Scientist: The target is an ankyrin repeat protein from Rotaria, possibly a single domain of it: MLYDIIFSAINSDVDSTQSEVEQQTELMYKDNTIWTAVFNADKTAIDHLIDIDPDIINARGAVGECPIHMLFLYATGKHLEIARDLIMRFPIIVTQIYNKPTYYGENILHIAIVKRETAMVEWLLNNDYLEPYREQLLTATATGDFFEIGKPSYYGETPLGFACCTNQWDIVEILLKYGADMNLVSKEENIEC

The starting design is a 63-residue minibinder: MSRRRARRKIEERLERIEEILEESDPDDEEALDEIEALGHQILRASALIRLATPEDEAADAAQ

A model of the two together, with the target as the first chain:
Amino acid sequence: MLYDIIFSAINSDVDSTQSEVEQQTELMYKDNTIWTAVFNADKTAIDHLIDIDPDIINARGAVGECPIHMLFLYATGKHLEIARDLIMRFPIIVTQIYNKPTYYGENILHIAIVKRETAMVEWLLNNDYLEPYREQLLTATATGDFFEIGKPSYYGETPLGFACCTNQWDIVEILLKYGADMNLVSKEENIEC
Amino acid sequence: MSRRRARRKIEERLERIEEILEESDPDDEEALDEIEALGHQILRASALIRLATPEDEAADAAQ
């Protein structure tokens, strides 16, 4: 749909031909990055970018985030539907963690908990296709420096630790159901997690 | 994190973005990268406002 508006603006002075359609398709995607397509929840643009370069799902942004992290962070219904679609097509992306200092080690399970997306937490852990990654998802530790020294309530925490530190007891119950280890929660916090 | 501390993170990042926009060429890739990182951090701080617990608020008030 968005492309029809763009094509109308571009095509006002040009006859439609096979070569012209190909040229205008490339102009339409010329200014799209994976980041703008993800921001806009534009599944058609995302799918086109992946068709051109499948490795784009591994792209890294300014704080070490991948496209899947941004879908989880924006967290609208459309964003999460696209996230589920991409995960089923490329299940390995559930293992992606932030790789720069600000959020070092955070994965999509950490983000889902930060965004209070209880249904997505359940979906990730109840999904049989994702079972080979479940332990990795549950045991990743957030070692980023976004949380200031002196009050590092999240530093070193697994997803279970995040849920405990934020009093999200429904999510704590889900995490424990799927094998999260209470012994991996940091003891430096004053919270009994 | 308390709501007050999370709001301060937002405010500090907005001030930094304003500085960048005043001092940098619009096409400076390093400036755009920094703005993107600050924007990401603002989104994360906004989420923390929702997550503030009574324990967080009490700890902040004790200071």

Where do they meet?

Colleague: The binder's second helix lies across target helices and loops, against hydrophobic residues such as Leu73, Tyr103, Val114 and Phe146, with acidic Glu106 among them. Its first helix reaches the target loop carrying Phe146 and Glu148. All structures and binding effects here are computed predictions, with nothing measured in a laboratory.

Scientist: Binder Gln41, on helix 2, rests against target Thr102, Tyr103 and Phe146. Is Gln41→Ile better, worse or a tie?

Colleague: Far worse, by prediction. Isoleucine keeps the other contacts but loses Tyr103, perhaps because its branched shape lacks glutamine's reach.

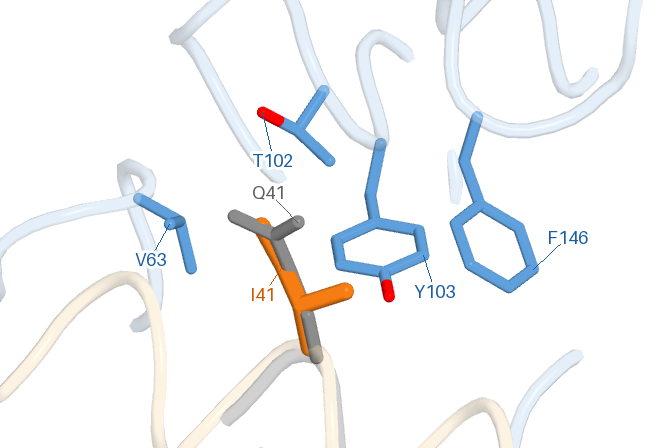
Gln41→Ile, with the old side chain gray, the new one orange, and target Val63, Thr102, Tyr103 and Phe146 blue. Only one of the repeated predictions is pictured each time, with dashes for its possible hydrogen bonds; the discussion ignores those that don't recur across predictions.

Scientist: On the same helix, Leu48 touches target Phe147 and Tyr154. Does Leu48→Ile weaken binding?

Colleague: Yes, predicted binding is much weaker. Only the Phe147 contact remains. The side chains are equal in size, so branching next to the backbone may spoil the fit.

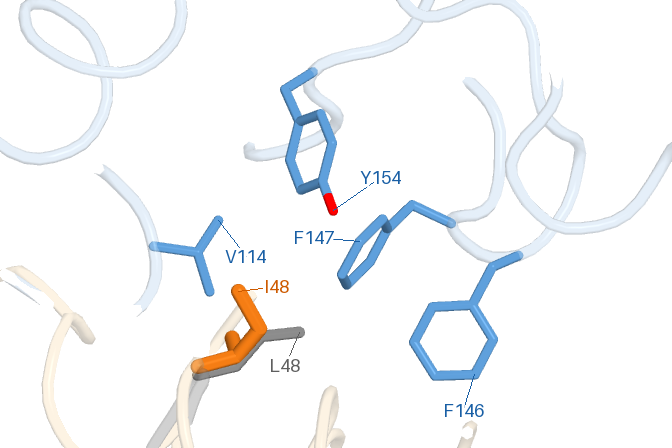
Leu48→Ile beside target Val114, Phe146, Phe147 and Tyr154.

Scientist: Ala45, on binder helix 2, grazes target Phe146. Can Ala45→Leu out-bind the starting design?

Colleague: No, it is predicted to fall short. Leucine also just grazes that ring, while binder Lys9 and Gln41 lose their hold on it. The added bulk probably disturbs these neighbours.

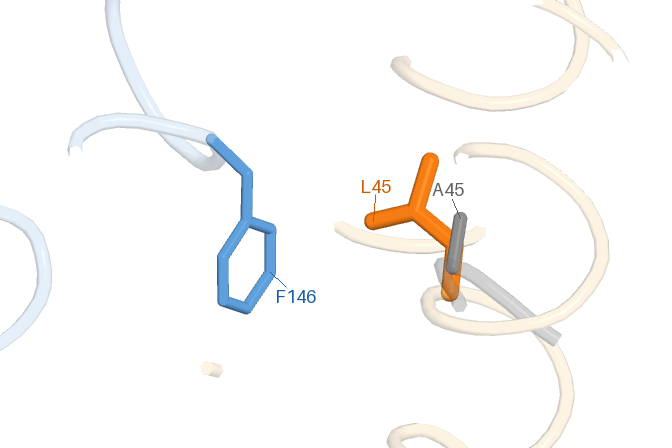
Ala45→Leu beside target Phe146.

Scientist: Arg44, on binder helix 2, lies against target Leu73, Tyr103 and Phe146 and forms a salt bridge with Glu106. How does Arg44→Val rate?

Colleague: Worse, as modelled. Valine retains the packing but loses the salt bridge, suggesting that Glu106 needs a polar partner.

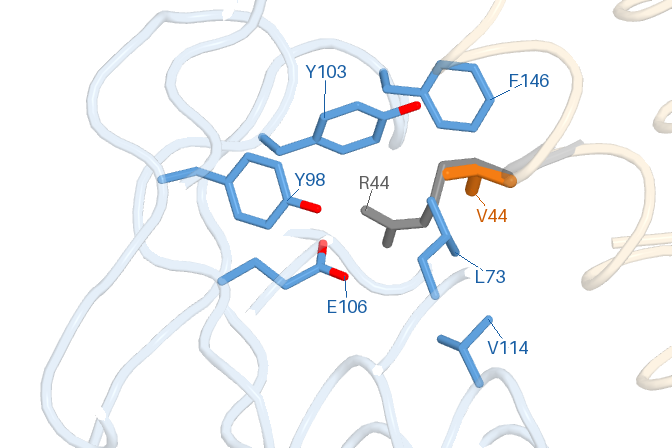
Arg44→Val among target Leu73, Tyr103, Glu106 and Phe146.

Scientist: Leu51, late in binder helix 2, contacts target Val114, Arg116 and Thr166. Does Leu51→Arg make a weaker binder?

Colleague: Yes, far weaker in the prediction. No reliable pose emerges, so its contacts are unknown. Placing a positive charge near target Arg116 is a plausible problem.

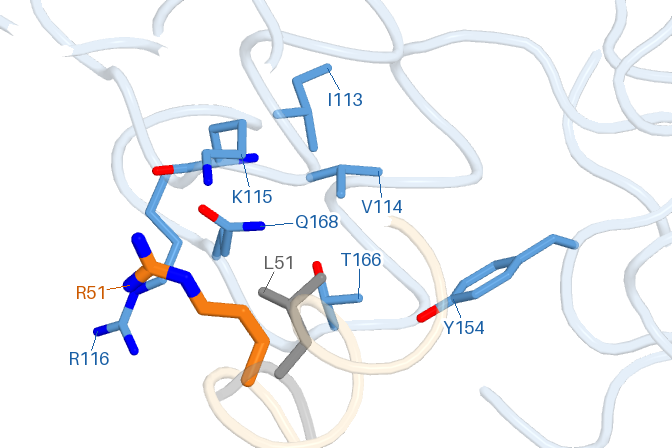
Leu51→Arg, laid onto the earlier pose, near target Val114, Arg116 and Thr166.

Scientist: Arg5, on binder helix 1, forms a salt bridge with target Glu148. Can Arg5→His beat the starting design?

Colleague: No, the prediction is roughly a tie, and arginine stays. Histidine makes no lasting target contact, so that bridge seems to contribute little.

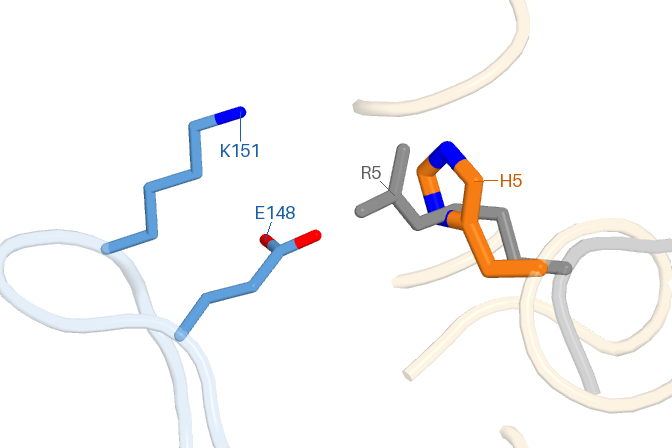
Arg5→His near target Glu148 and Lys151.

Scientist: Back to binder Arg44, with its packing and its bridge to target Glu106. Is Arg44→Tyr better, worse or level?

Colleague: Better, by prediction, and this candidate becomes the current lead. Tyrosine hydrogen-bonds to target Glu106, keeps Tyr103 and Phe146, and trades Leu73 for Val114 and Phe147, although binder Leu48 loses its Phe147 contact. The ring probably suits these aromatic surroundings while its hydroxyl satisfies the acid.

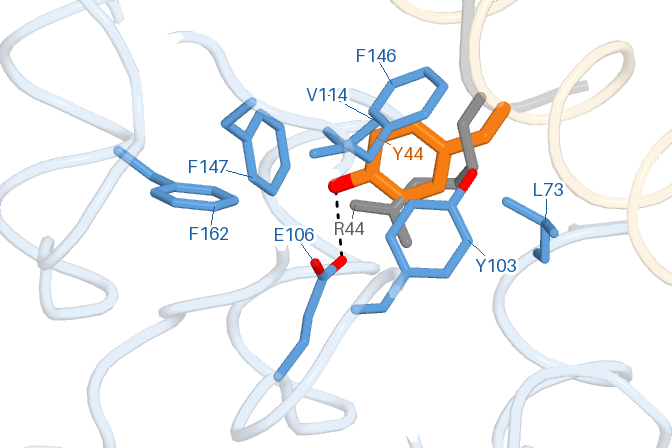
Arg44→Tyr among target Tyr103, Glu106, Val114, Phe146 and Phe147.

Scientist: Gly39, on binder helix 2, has no consistent target contact. Does Gly39→Glu weaken the current lead?

Colleague: No, predicted binding is stronger, so the current lead now carries Arg44→Tyr + Gly39→Glu. Glutamate finds no steady partner either, so contacts don't explain the gain. Replacing flexible glycine may stabilize the helix.

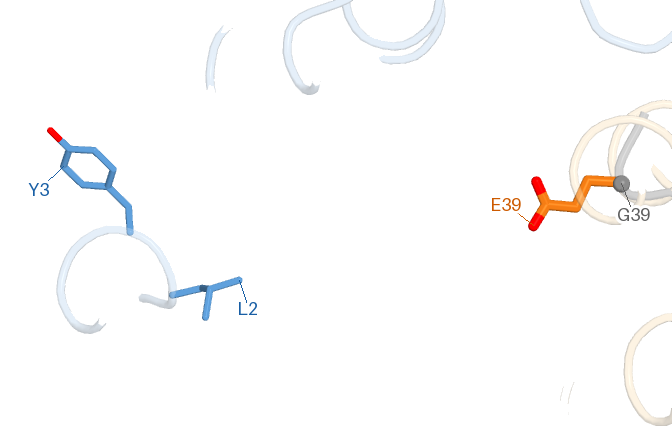
Gly39→Glu with target Leu2 and Tyr3.

Scientist: In this lead, binder Leu48 again touches target Phe147. Can Leu48→Ala bind more tightly?

Colleague: No, it is expected to bind less well. Alanine has no persistent contact with the target, probably because it is too short.

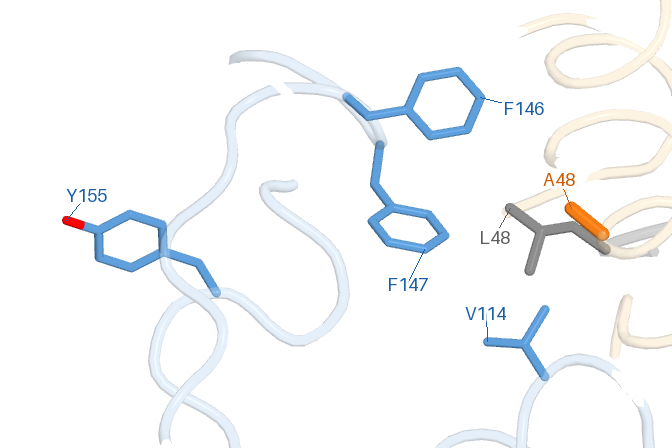
Leu48→Ala near target Val114, Phe146, Phe147 and Tyr155.

Scientist: Lys9, on binder helix 1, leans on target Phe146 and hydrogen-bonds to its backbone. What is the verdict on Lys9→Ile?

Colleague: Far worse, as computed. Isoleucine touches target Phe146 and Phe147, but its side chain cannot hydrogen-bond. Binder Arg13 picks up a bond to that backbone, yet binder Tyr44, Thr53 and Glu55 each lose a contact. The new contacts apparently cannot replace lysine's anchoring.

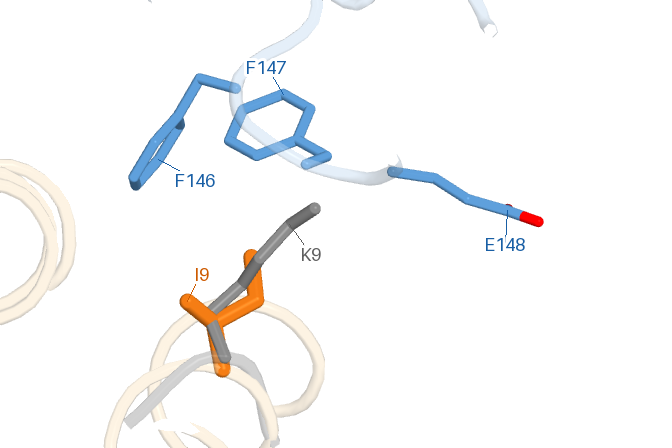
Lys9→Ile beside target Phe146, Phe147 and Glu148.

Scientist: Binder Tyr44 sits among the target's aromatic rings and bonds to its Glu106. Does Tyr44→Glu cost affinity?

Colleague: Yes, the predicted loss is large. Glutamate still touches target Tyr103 and Phe146, but gives up Val114 and Phe147 and brings negative charge close to Glu106. Repulsion likely compounds the lost packing.

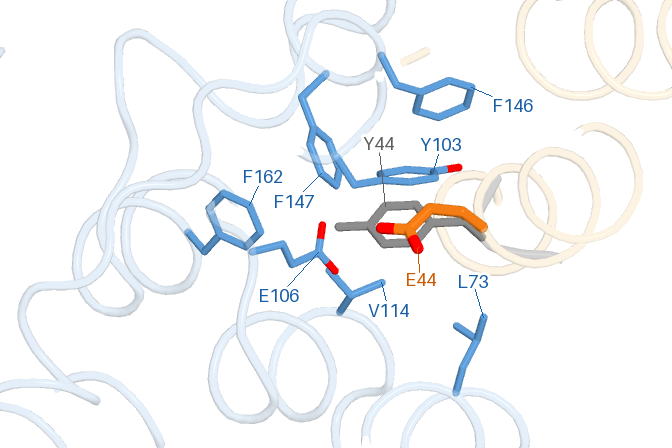
Tyr44→Glu among target Tyr103, Glu106, Val114, Phe146 and Phe147.

Scientist: Arg50, on binder helix 2, only brushes target Arg116. Can Arg50→Tyr outdo the current lead?

Colleague: No, they come out about even in the prediction, and the substitution is not kept. Tyrosine is just as peripheral. Binder Arg5 regains its bridge to target Glu148, again without evident benefit.

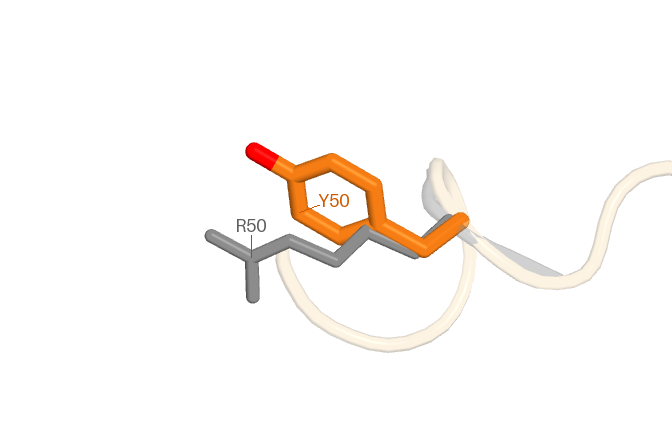
Arg50→Tyr, with no target residue close enough to be drawn.

Scientist: Arg13, on binder helix 1, makes glancing contact with target Phe146. Is Arg13→Ile a gain, a loss or a tie?

Colleague: A large predicted loss. Isoleucine has no stable target contact and the binder shifts, parting its Tyr44 from target Phe147 and its Thr53 from target Thr166. Arginine may help set the pose, though its slight contact hardly explains so large an effect.

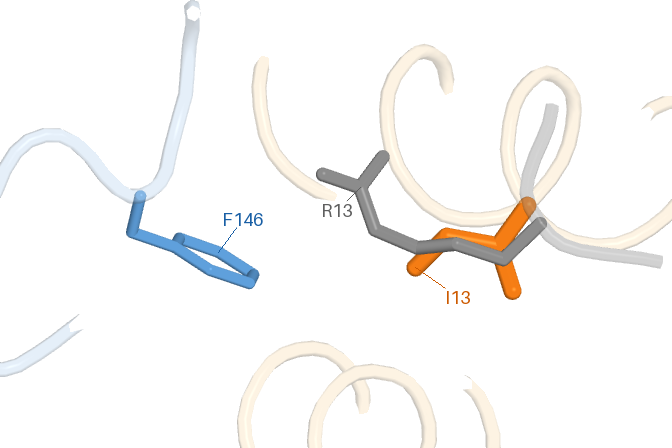
Arg13→Ile near target Phe146.

Scientist: Does Leu48→Val, shortening the binder side chain that meets target Phe147, weaken binding?

Colleague: Yes, modelled binding is weaker. The pose moves, and valine merely skims target Val114 and Tyr154. Like alanine, it seems to lack the necessary reach.

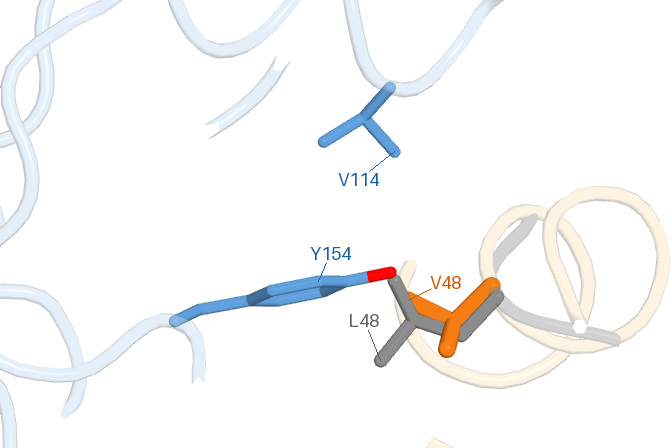
Leu48→Val, with the old binder laid onto the new pose, near target Val114 and Tyr154.

Scientist: Can Leu48→Lys, at that same contact with target Phe147, out-bind the current lead?

Colleague: No, it is predicted to fall far short. Lysine touches target Tyr103 and Phe147 and forms a salt bridge with Glu106, but the binder repositions and its Tyr44 loses target Phe146 and Phe147. The bridge probably comes at the expense of more valuable packing.

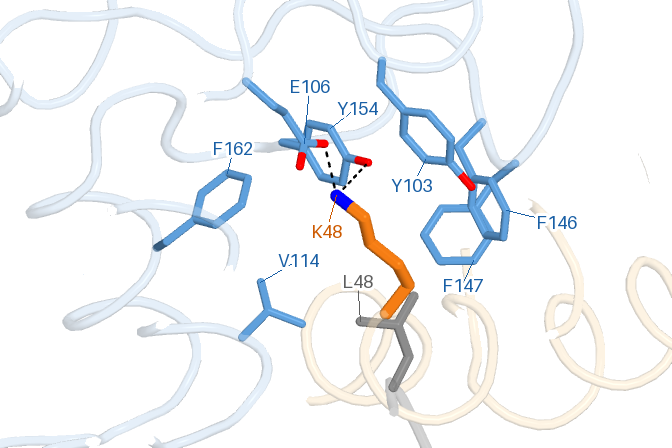
Leu48→Lys among target Tyr103, Glu106, Phe146 and Phe147.

Scientist: Lys9→Tyr replaces the binder lysine that holds target Phe146 by packing and a backbone hydrogen bond. Better, worse or tied?

Colleague: Worse, by prediction. Tyrosine rests on target Phe146 and Ile149 without making that bond, and binder Gln41 loses target Tyr103 and Phe146. A hydroxyl on a rigid ring apparently cannot stand in for lysine's flexible amine.

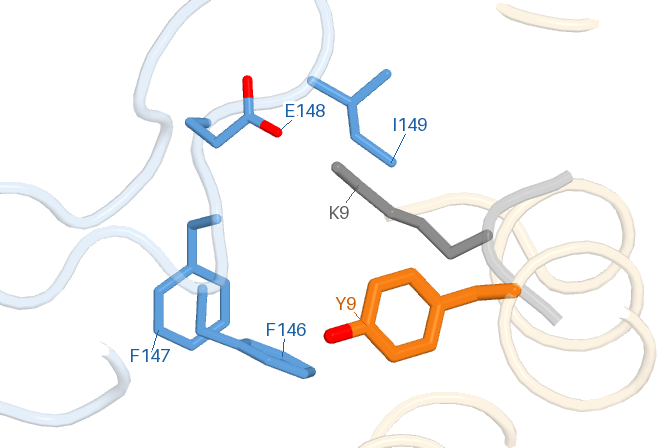
Lys9→Tyr beside target Phe146, Phe147, Glu148 and Ile149.

Scientist: Ala37, on binder helix 2, lightly touches target Ala62 and Val63. Is the Ala37→Phe candidate a weaker binder?

Colleague: Yes, much weaker as modelled. Phenylalanine packs against both residues, so the contacts don't account for the drop. The space may be too tight for a ring.

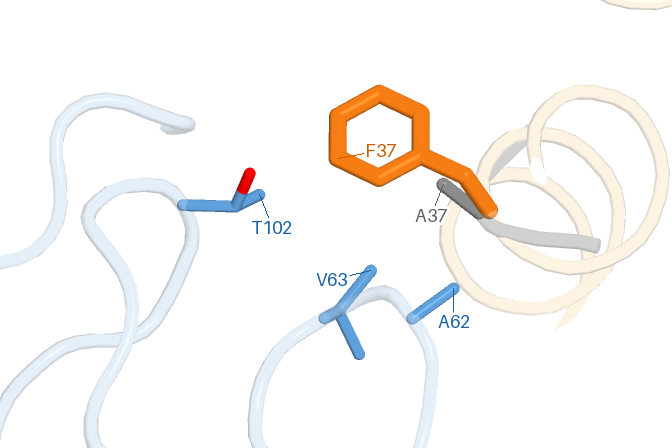
Ala37→Phe beside target Ala62, Val63 and Thr102.

Scientist: Can Lys9→Phe, replacing the binder lysine bonded to the backbone of target Phe146, beat the current lead?

Colleague: No, predicted binding falls far behind. The ring touches Phe146, but the bond is gone, the pose changes and binder Gln41 loses target Tyr103. All three replacements at this position lack lysine's hydrogen bond, which suggests that it matters.

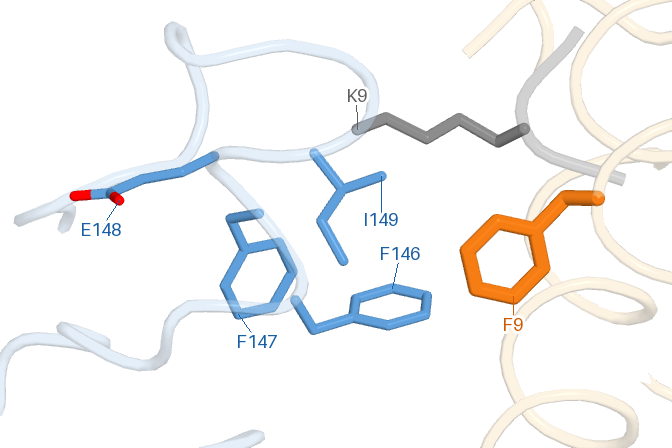
Lys9→Phe beside target Phe146, Phe147, Glu148 and Ile149.

Scientist: Which design is best overall?

Colleague: The one carrying Gly39→Glu + Arg44→Tyr, which has a confidently modelled interface and is predicted to bind far better than the start: MSRRRARRKIEERLERIEEILEESDPDDEEALDEIEALEHQILYASALIRLATPEDEAADAAQ

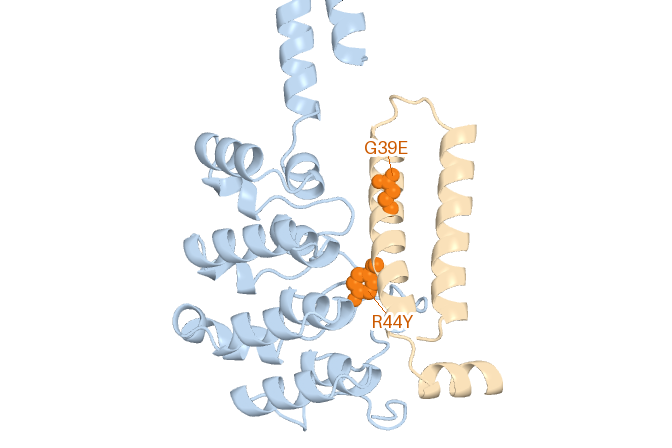
The final complex, with the target pale blue, the binder pale orange, and binder Glu39 and Tyr44 as orange spheres.

Scientist: What does this target want from a binder?

Colleague: The predictions favor a helix that combines close packing with well-placed hydrogen bonds. At binder position 44 they favor tyrosine, whose ring meets the target's aromatic cluster and whose hydroxyl meets target Glu106. Around it, the binder does best with glutamine at 41 and leucine at 48 and 51, while Lys9 holds the backbone of target Phe146. Binder Glu39 and Arg13 are also favored, possibly for indirect support.

Binder His40 sits in a broad patch and hydrogen-bonds to target Tyr98, and binder Leu43, Thr53 and Glu55 extend the interface, though no substitution tests these four. Binder positions 5 and 50 each tolerate the change tried.

The predictions disfavor bulk at binder positions 37 and 45, an acid or a small hydrophobic residue at 44, positive charge at 48 or 51, shorter or differently branched side chains at 48, and trading the polar ends of Lys9 or Gln41 for packing alone.